# Changing a nanobody against a UPF0102 protein

The target is UPF0102 protein SAMN02745168_0660 from Eubacteriales.

Target sequence: MNKKLAGRWGEAQTAAWLRDRGWEILGANYRTRFGEVDLIASDGKFIAFVEVKLRKSAAFASAAEAVDRRKQARIRTCAELYLSVNDCSLQPRFDVAELYGEGPGTPCTIRYIEDAF

Starting nanobody, numbered sequentially along its chain: EVQLVESGGGVVQPGRSLRLSCAASGFTISDYSMHWVRQAPGKGLEWIGNIYQAGFTKYNPSLKSLVTISRDDSTNTLYLQMNSLRAEDTAIYYCARPPPGSLGHGNVDEFDYWGKGTLVTVSS

Modelled complex:
Amino acid sequence: MNKKLAGRWGEAQTAAWLRDRGWEILGANYRTRFGEVDLIASDGKFIAFVEVKLRKSAAFASAAEAVDRRKQARIRTCAELYLSVNDCSLQPRFDVAELYGEGPGTPCTIRYIEDAF
Amino acid sequence: EVQLVESGGGVVQPGRSLRLSCAASGFTISDYSMHWVRQAPGKGLEWIGNIYQAGFTKYNPSLKSLVTISRDDSTNTLYLQMNSLRAEDTAIYYCARPPPGSLGHGNVDEFDYWGKGTLVTVSS
């Protein structure tokens, strides 16, 4: 499966999952010269900067395949920029969505980790 | 031990400018989101703004045109520049730090360390 297509599929699945739980998607693929954030979402109390990770199987994935520290720093810097230019008083949070599945047209499971980093 | 020490307060005439300092010790100031908060006599705490780890700033919309937050990493010092001061700016001014990893969002209950404050009196 094309990595770009799989990545977009994973982001779309995560966005739908969040919307089903009452979250509003404020942005997708927020790119800056410092890095990028996959999804930005709000439930009216928190504003979550979400990293989406697509995985083939939970049996092979370690819970410790967390976002590495350099990627975490880039995401945090993007969030700081977003918050500095937008009038937002919501509590910031950094989340990870792990999607387990084979891709479009197949079942997927989402493990959503709040305050991942 | 973490300490925050504000300075630069005093009596100043309306229309003048004033620069406050917050000397930090026991931690590296650029590793945290650093905040300024004030409390006018008989009033609650009012968040002024912050400077994030990467140096971006965010301000209380009601104060945005009146204040500038900066820091000097080489001296581990946070600054608040205030312009066109009015009597309503009379307050105790504090610097504050949220817990590690937190960006803070203007809710003063988030901060785990506060300075002792410095009094600014704007008087004609």

Every effect reported here, like the structure behind it, is computed rather than measured.

## 1. Y52F+H105N

Suppose the starting nanobody receives Y52F+H105N. Is that a predicted upgrade for binding?

Result: Yes, a predicted upgrade, and this variant becomes the parent. In the binder's CDR2 loop, F52 lacks the tyrosine hydroxyl but still rests against target helix residues E80 and L83, and it adds S84. In CDR3, H105 lies against target L90, Q91 and P92, whereas N105 contacts L83 and P92 and hydrogen-bonds to the backbone of C88 and L90. A small amide plausibly suits this target loop, although either change could account for the gain.

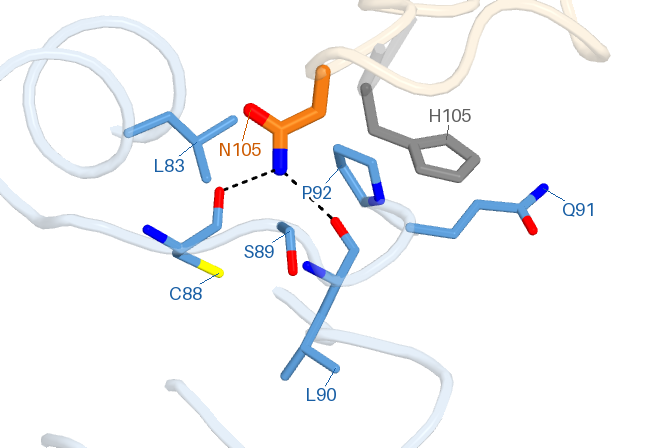
H105N beside target L83, C88, L90 and P92, with the old side chain gray, the new one orange and target residues blue. Only one of the repeated predictions is pictured each time, with dashes for its possible hydrogen bonds; a bond that most other predictions lack is treated as absent in the text.

## 2. A54G+F56Y

Should A54G+F56Y be considered a predicted gain-of-binding variant?

Result: No, it is predicted to lose binding heavily, and it cannot be placed reliably on the target. In the parent's CDR2, the A54 backbone hydrogen-bonds to target E80, while F56 sits against target F34, E80 and L81. Glycine may make the loop too flexible, or the added hydroxyl may fit poorly on this partly hydrophobic patch.

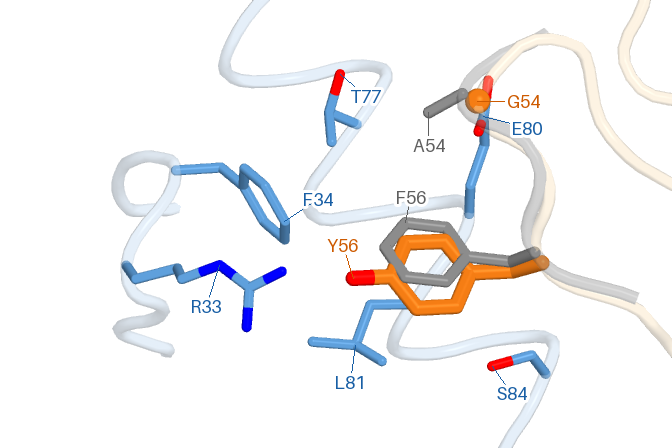
A54G+F56Y with target F34, T77, E80 and L81.

## 3. Q53A+S102R

If Q53A+S102R is made, is it expected to lose grip on the target?

Result: No, its predicted grip tightens, and it becomes the parent. Binder position 53 in CDR2 only grazes target E80, before and after. In CDR3, S102 has no lasting contact, but R102 forms a salt bridge with target loop residue D115. Reaching that acid with a long, positive side chain may help, though the smaller residue at 53 could also contribute.

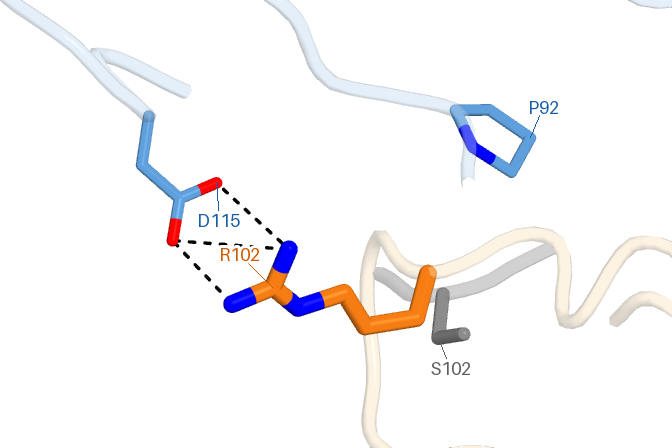
S102R with target P92 and D115.

## 4. Y32G+P99E+E110F

Is Y32G+P99E+E110F predicted to improve or spoil binding?

Result: It is predicted to improve it, and all three changes carry forward into the new parent. Binder positions 32 in CDR1 and 99 in CDR3 make no consistent target contact in either form. CDR3 residue E110 touches and hydrogen-bonds to target strand residue Q91, and F110 keeps only the packing.

Elsewhere, the binder's A53 backbone gains a hydrogen bond to target E80, its L103 backbone bonds to target Q91, and its K58 settles against target S84. The benefit may therefore come indirectly, through better seating of the loops, but no single change can claim it.

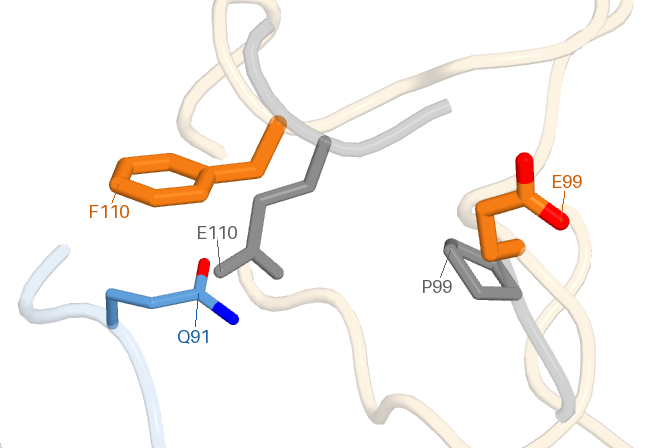
P99E+E110F with target Q91.

## 5. F52L+T57V

Suppose F52L+T57V is swapped in. Is that an upgrade for modelled binding?

Result: No, it is a large predicted downgrade, with no dependable bound arrangement. In the parent's CDR2, F52 presses against target E80, L83 and S84, while T57 merely brushes S84. Leucine is hydrophobic too, but it may not cover the helix as a flat ring does. An effect of valine on the loop cannot be excluded.

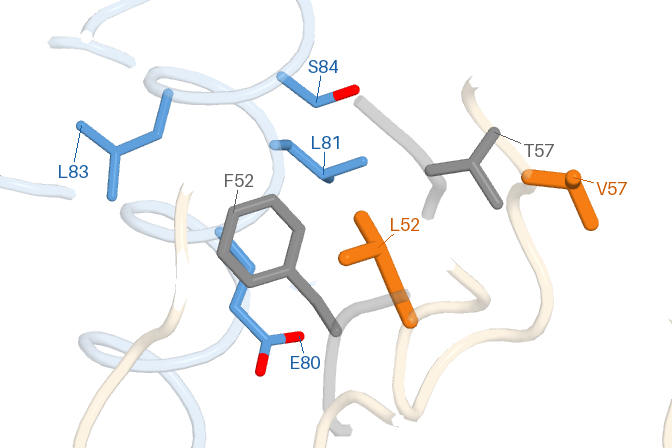
F52L+T57V with target E80, L81, L83 and S84.

## 6. F52V+N107S+F110M

Does F52V+N107S+F110M count as a predicted gain-of-binding variant?

Result: No, predicted binding falls sharply, and the nanobody's position becomes uncertain. In the parent's CDR3, N107 skims target S89 and F110 leans on target Q91. Short, branched valine probably cannot replace the binder's F52 ring on the helix, although the CDR3 changes may share the blame.

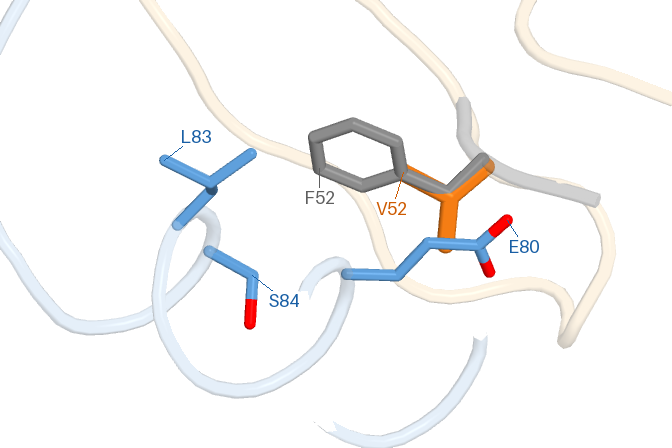
F52V laid onto the parent's pose, with target E80, L83 and S84.

## 7. F52K+K58S+G101Q

Is a nanobody carrying F52K+K58S+G101Q expected to lose grip?

Result: Yes, its predicted grip loosens greatly, and no trustworthy complex emerges. The parent's K58, in CDR2, hydrogen-bonds to the backbone of target L83, N86 and C88, where the helix gives way to a loop. Lysine's positive tip suits the carbonyls typically exposed at a helix end, and serine is probably too short to reach them. The variant also puts a charge in place of the F52 ring and adds bulk at CDR3 residue G101, whose backbone bonds to target R76. Any of these could be costly.

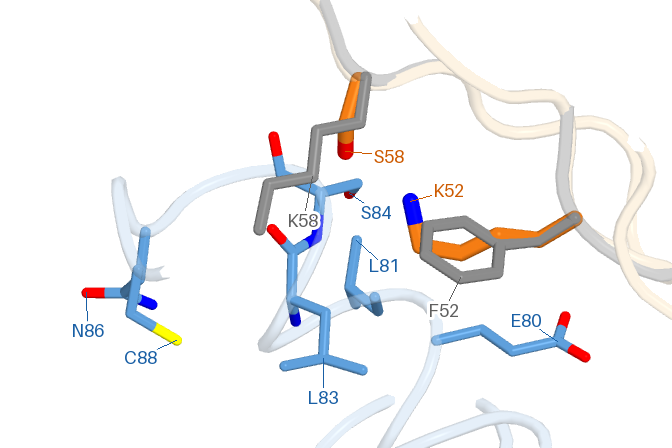
F52K+K58S laid onto the parent's pose, with target E80, L83, N86 and C88.

## 8. F52T+F56I

In the predictions, does F52T+F56I improve or spoil binding?

Result: It spoils predicted binding badly, leaving no reliable placement. The parent's F52 covers target E80, L83 and S84, and its F56 covers target F34, T77, E80 and L81. Smaller, branched side chains probably cannot reproduce this broad aromatic contact along the helix.

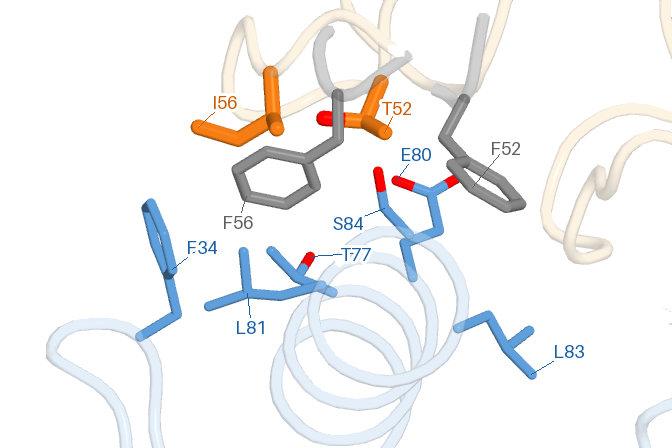
F52T+F56I with target F34, T77, E80, L81, L83 and S84.

## 9. K58V+N105Y

Suppose the parent takes on K58V+N105Y. Is that a predicted upgrade?

Result: No, a steep predicted downgrade, with the bound structure left in doubt. The parent's K58 and N105 both hydrogen-bond to the target backbone around C88. Valine's side chain cannot form such bonds, and tyrosine is much bulkier than asparagine, so the pair plausibly disrupts this polar anchoring.

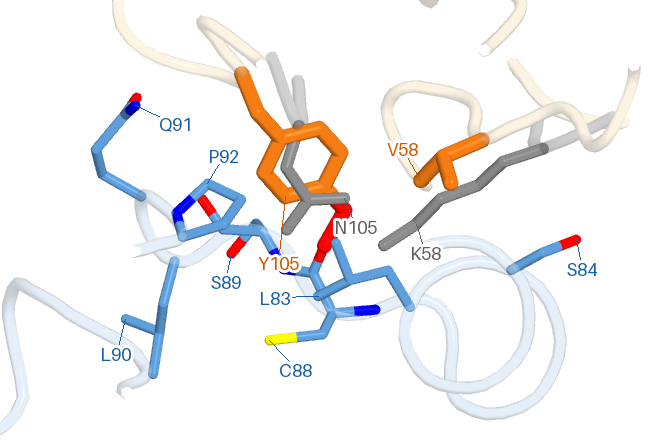
K58V+N105Y with target L83, C88, L90 and P92.

## 10. F56N+K58F

Should F56N+K58F be classed as a predicted gain-of-binding variant?

Result: No, it suffers a large loss of predicted binding and has no well-defined position on the target. A small polar group replaces the binder's ring beside target F34 and L81, while a ring replaces the amine that bonds to the helix end. Each site seems to receive unsuitable chemistry, though their separate costs are unknown.

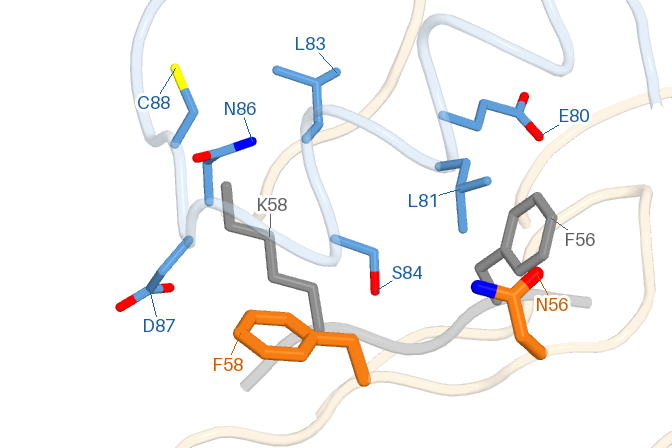
F56N+K58F with target E80, L81, L83, N86 and C88.

## 11. A53Q+N105H

If A53Q+N105H is made, is it predicted to lose grip?

Result: Yes, its modelled grip loosens greatly. Both changes restore starting residues. Binder Q53 keeps the backbone bond to target E80, but H105 retains only its contact with target P92, giving up L83 and the bonds to C88 and L90. Binder K58 also loses its bonds to the target's L83 and C88 backbone, and its new salt bridge with target D87 evidently does not compensate. These contacts point toward position 105 without isolating it.

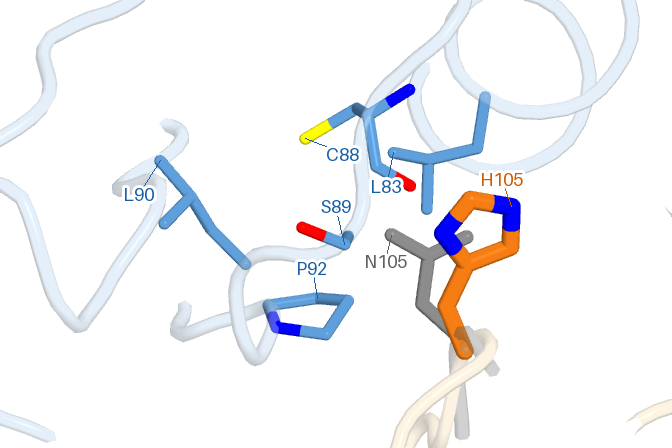
N105H with target L83, C88, L90 and P92.

## 12. F52N+F56L

Is F52N+F56L expected to improve or spoil binding?

Result: It is expected to spoil it severely, and no convincing complex is found. The binder loses the rings that lie around target E80, L81 and L83. Leucine keeps position 56 hydrophobic, but that is not enough alongside a small polar residue at 52. As in variant 8, lost aromatic packing is a likely cause.

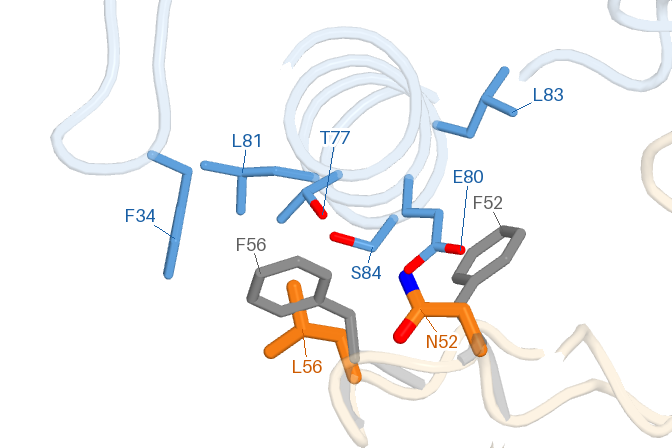
F52N+F56L laid onto the parent's pose, with target F34, E80, L81 and L83.

## 13. N105Y+F110Y

Suppose N105Y+F110Y is introduced. Is that an upgrade for predicted binding?

Result: No, a major predicted downgrade. Binder Y110 rests on target Q91, as F110 does. Binder Y105 spreads over target L83, C88, S89 and P92 and still bonds to the C88 backbone, but no longer to L90. The bonds from binder K58 to target C88 and from binder L103 to target Q91 also disappear. Wider packing seems a poor trade for this hydrogen-bond network.

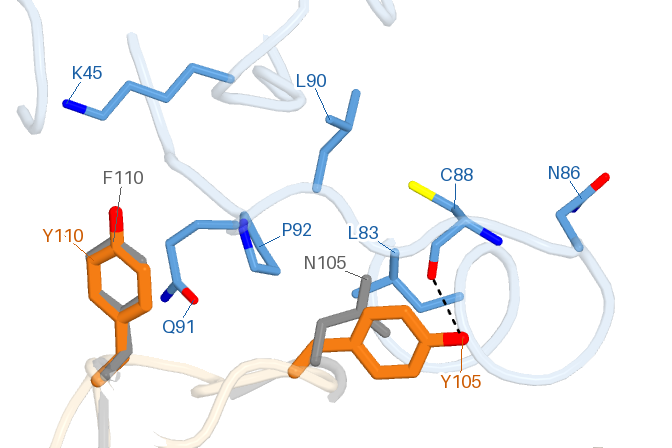
N105Y+F110Y with target L83, C88, L90, Q91 and P92.

## 14. F52N+N105I

Does F52N+N105I qualify as a predicted gain-of-binding variant?

Result: No, predicted binding drops steeply, and the nanobody cannot be positioned with confidence. Isoleucine lacks the amide through which binder N105 bonds to target C88 and L90, while N52 offers no ring to the target helix. The CDR2 and CDR3 footholds may be weakened together.

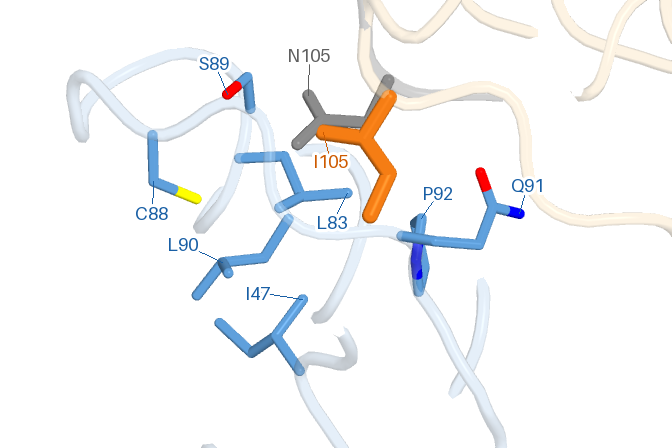
N105I laid onto the parent's pose, with target L83, C88, L90 and P92.

## 15. A53R+N105Q

Is a nanobody carrying A53R+N105Q expected to lose grip?

Result: Yes, its predicted grip loosens, though not drastically. Binder R53 trades the backbone bond to target E80 for a salt bridge with it and a hydrogen bond to target T77. Binder Q105, one carbon longer than asparagine, preserves the bonds to target C88 and L90 and adds contact with S89. These contacts look favorable and do not explain the loss.

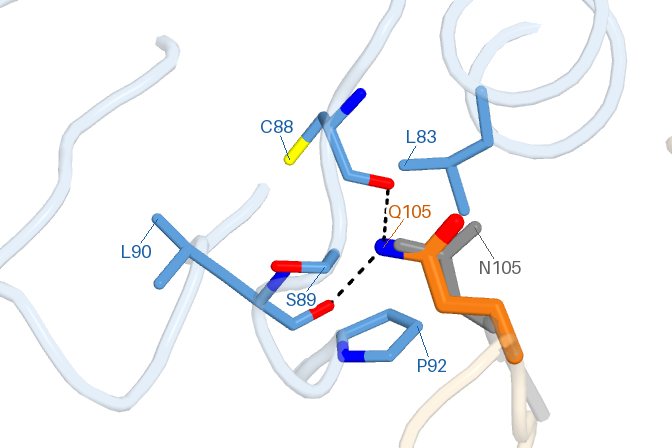
N105Q with target L83, C88, S89, L90 and P92.

## 16. G101V+R102K+L103M

Does G101V+R102K+L103M improve or spoil modelled binding?

Result: It spoils modelled binding by a wide margin, and the bound arrangement is uncertain. In the parent's CDR3, the G101 backbone bonds to target R76, and R102 by now has only marginal contact with target D115. Binder L103 nestles against target E80, P92 and F94, with its backbone bonded to Q91. Valine may forbid a loop shape that glycine allows, or methionine may fit less snugly, but the changes are not tested separately.

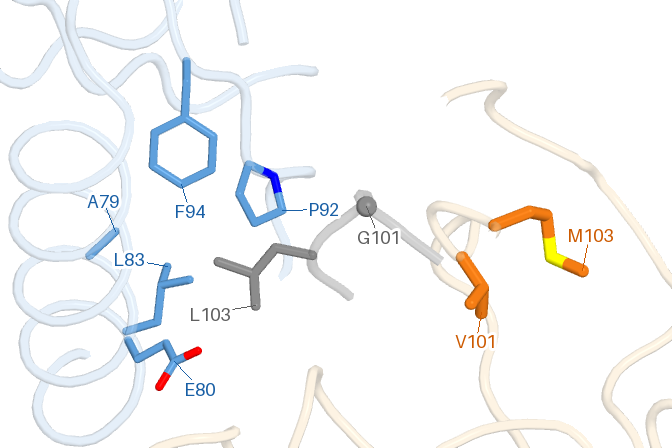
G101V+L103M laid onto the parent's pose, with target E80, P92 and F94.

## 17. A53K+L103I

Suppose A53K+L103I is swapped in. Is that a predicted upgrade?

Result: No, the prediction is more of a wash, so the parent stays. Binder K53 keeps the bond to target E80, which uses the binder's backbone. Binder I103 retains target P92, F94 and the bond to Q91 but loses contact with E80, while binder R102 regains its salt bridge to target D115. Both changes may be tolerated, or their effects may cancel.

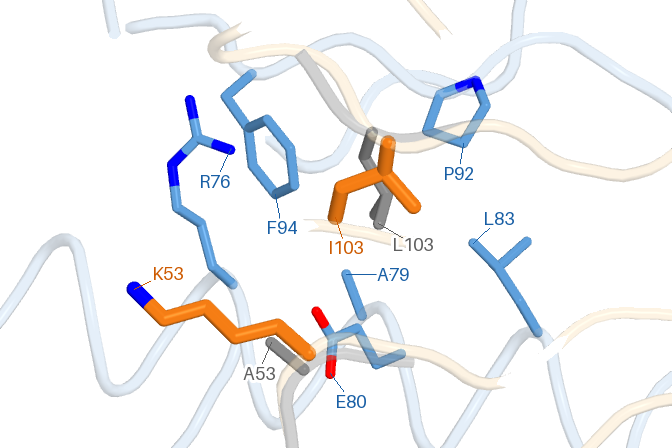
A53K+L103I with target E80, P92 and F94.

## 18. A53S+K58R+N105L

Should A53S+K58R+N105L be considered a predicted gain-of-binding variant?

Result: No, it is predicted to bind far less well. Binder S53 maintains the backbone bond to target E80. Binder R58 stays positive and bonds to target L83 and C88, but misses N86. Binder L105 touches target L83, C88 and P92, yet its side chain cannot hydrogen-bond. Similar charge at 58 and similar size at 105 appear insufficient when bonds to the target backbone are lost.

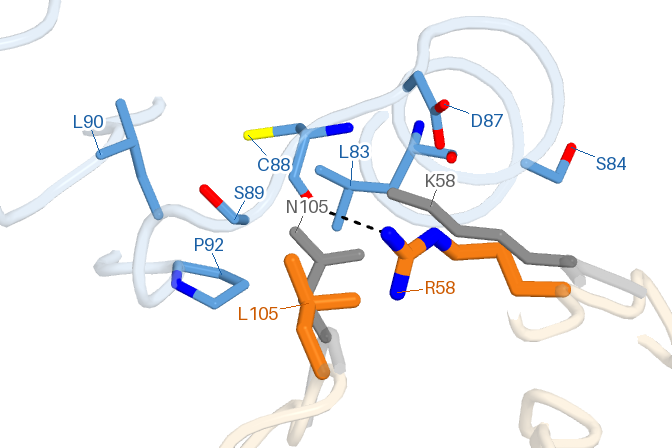
K58R+N105L with target L83, S84, C88, L90 and P92.

## The final design

Variant 4 is the best overall, carrying Y32G+Y52F+Q53A+P99E+S102R+H105N+E110F. Its predicted binding is far better than the starting nanobody's, and its interface is modelled with confidence.

Final sequence: EVQLVESGGGVVQPGRSLRLSCAASGFTISDGSMHWVRQAPGKGLEWIGNIFAAGFTKYNPSLKSLVTISRDDSTNTLYLQMNSLRAEDTAIYYCARPEPGRLGNGNVDFFDYWGKGTLVTVSS

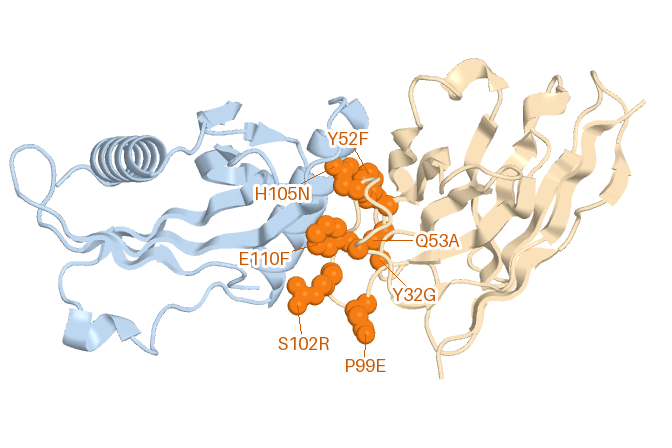
The whole final complex, with the target pale blue, the binder pale orange and side chains that differ from the start as orange spheres.

## What this target wants from a binder

Along the target helix around E80, the predictions favor phenylalanine at binder positions 52 and 56, with the backbone of 53 and 54 bonded to E80. At the helix end and the following loop, they favor lysine at 58 and asparagine at 105, both bonding to the target backbone. They also favor glycine at 101 beside target R76, and leucine or isoleucine at 103 against target P92 and F94. Binder G32, E99, R102 and F110 belong to improved variants, but their individual value is unresolved.

Because every variant combines changes, the cautions are inferences. The predictions argue against removing the CDR2 rings, replacing K58, or putting a larger or purely hydrophobic side chain at 105. Above all, they favor preserving the aromatic packing and the hydrogen bonds to the target backbone over adding bulk or salt bridges.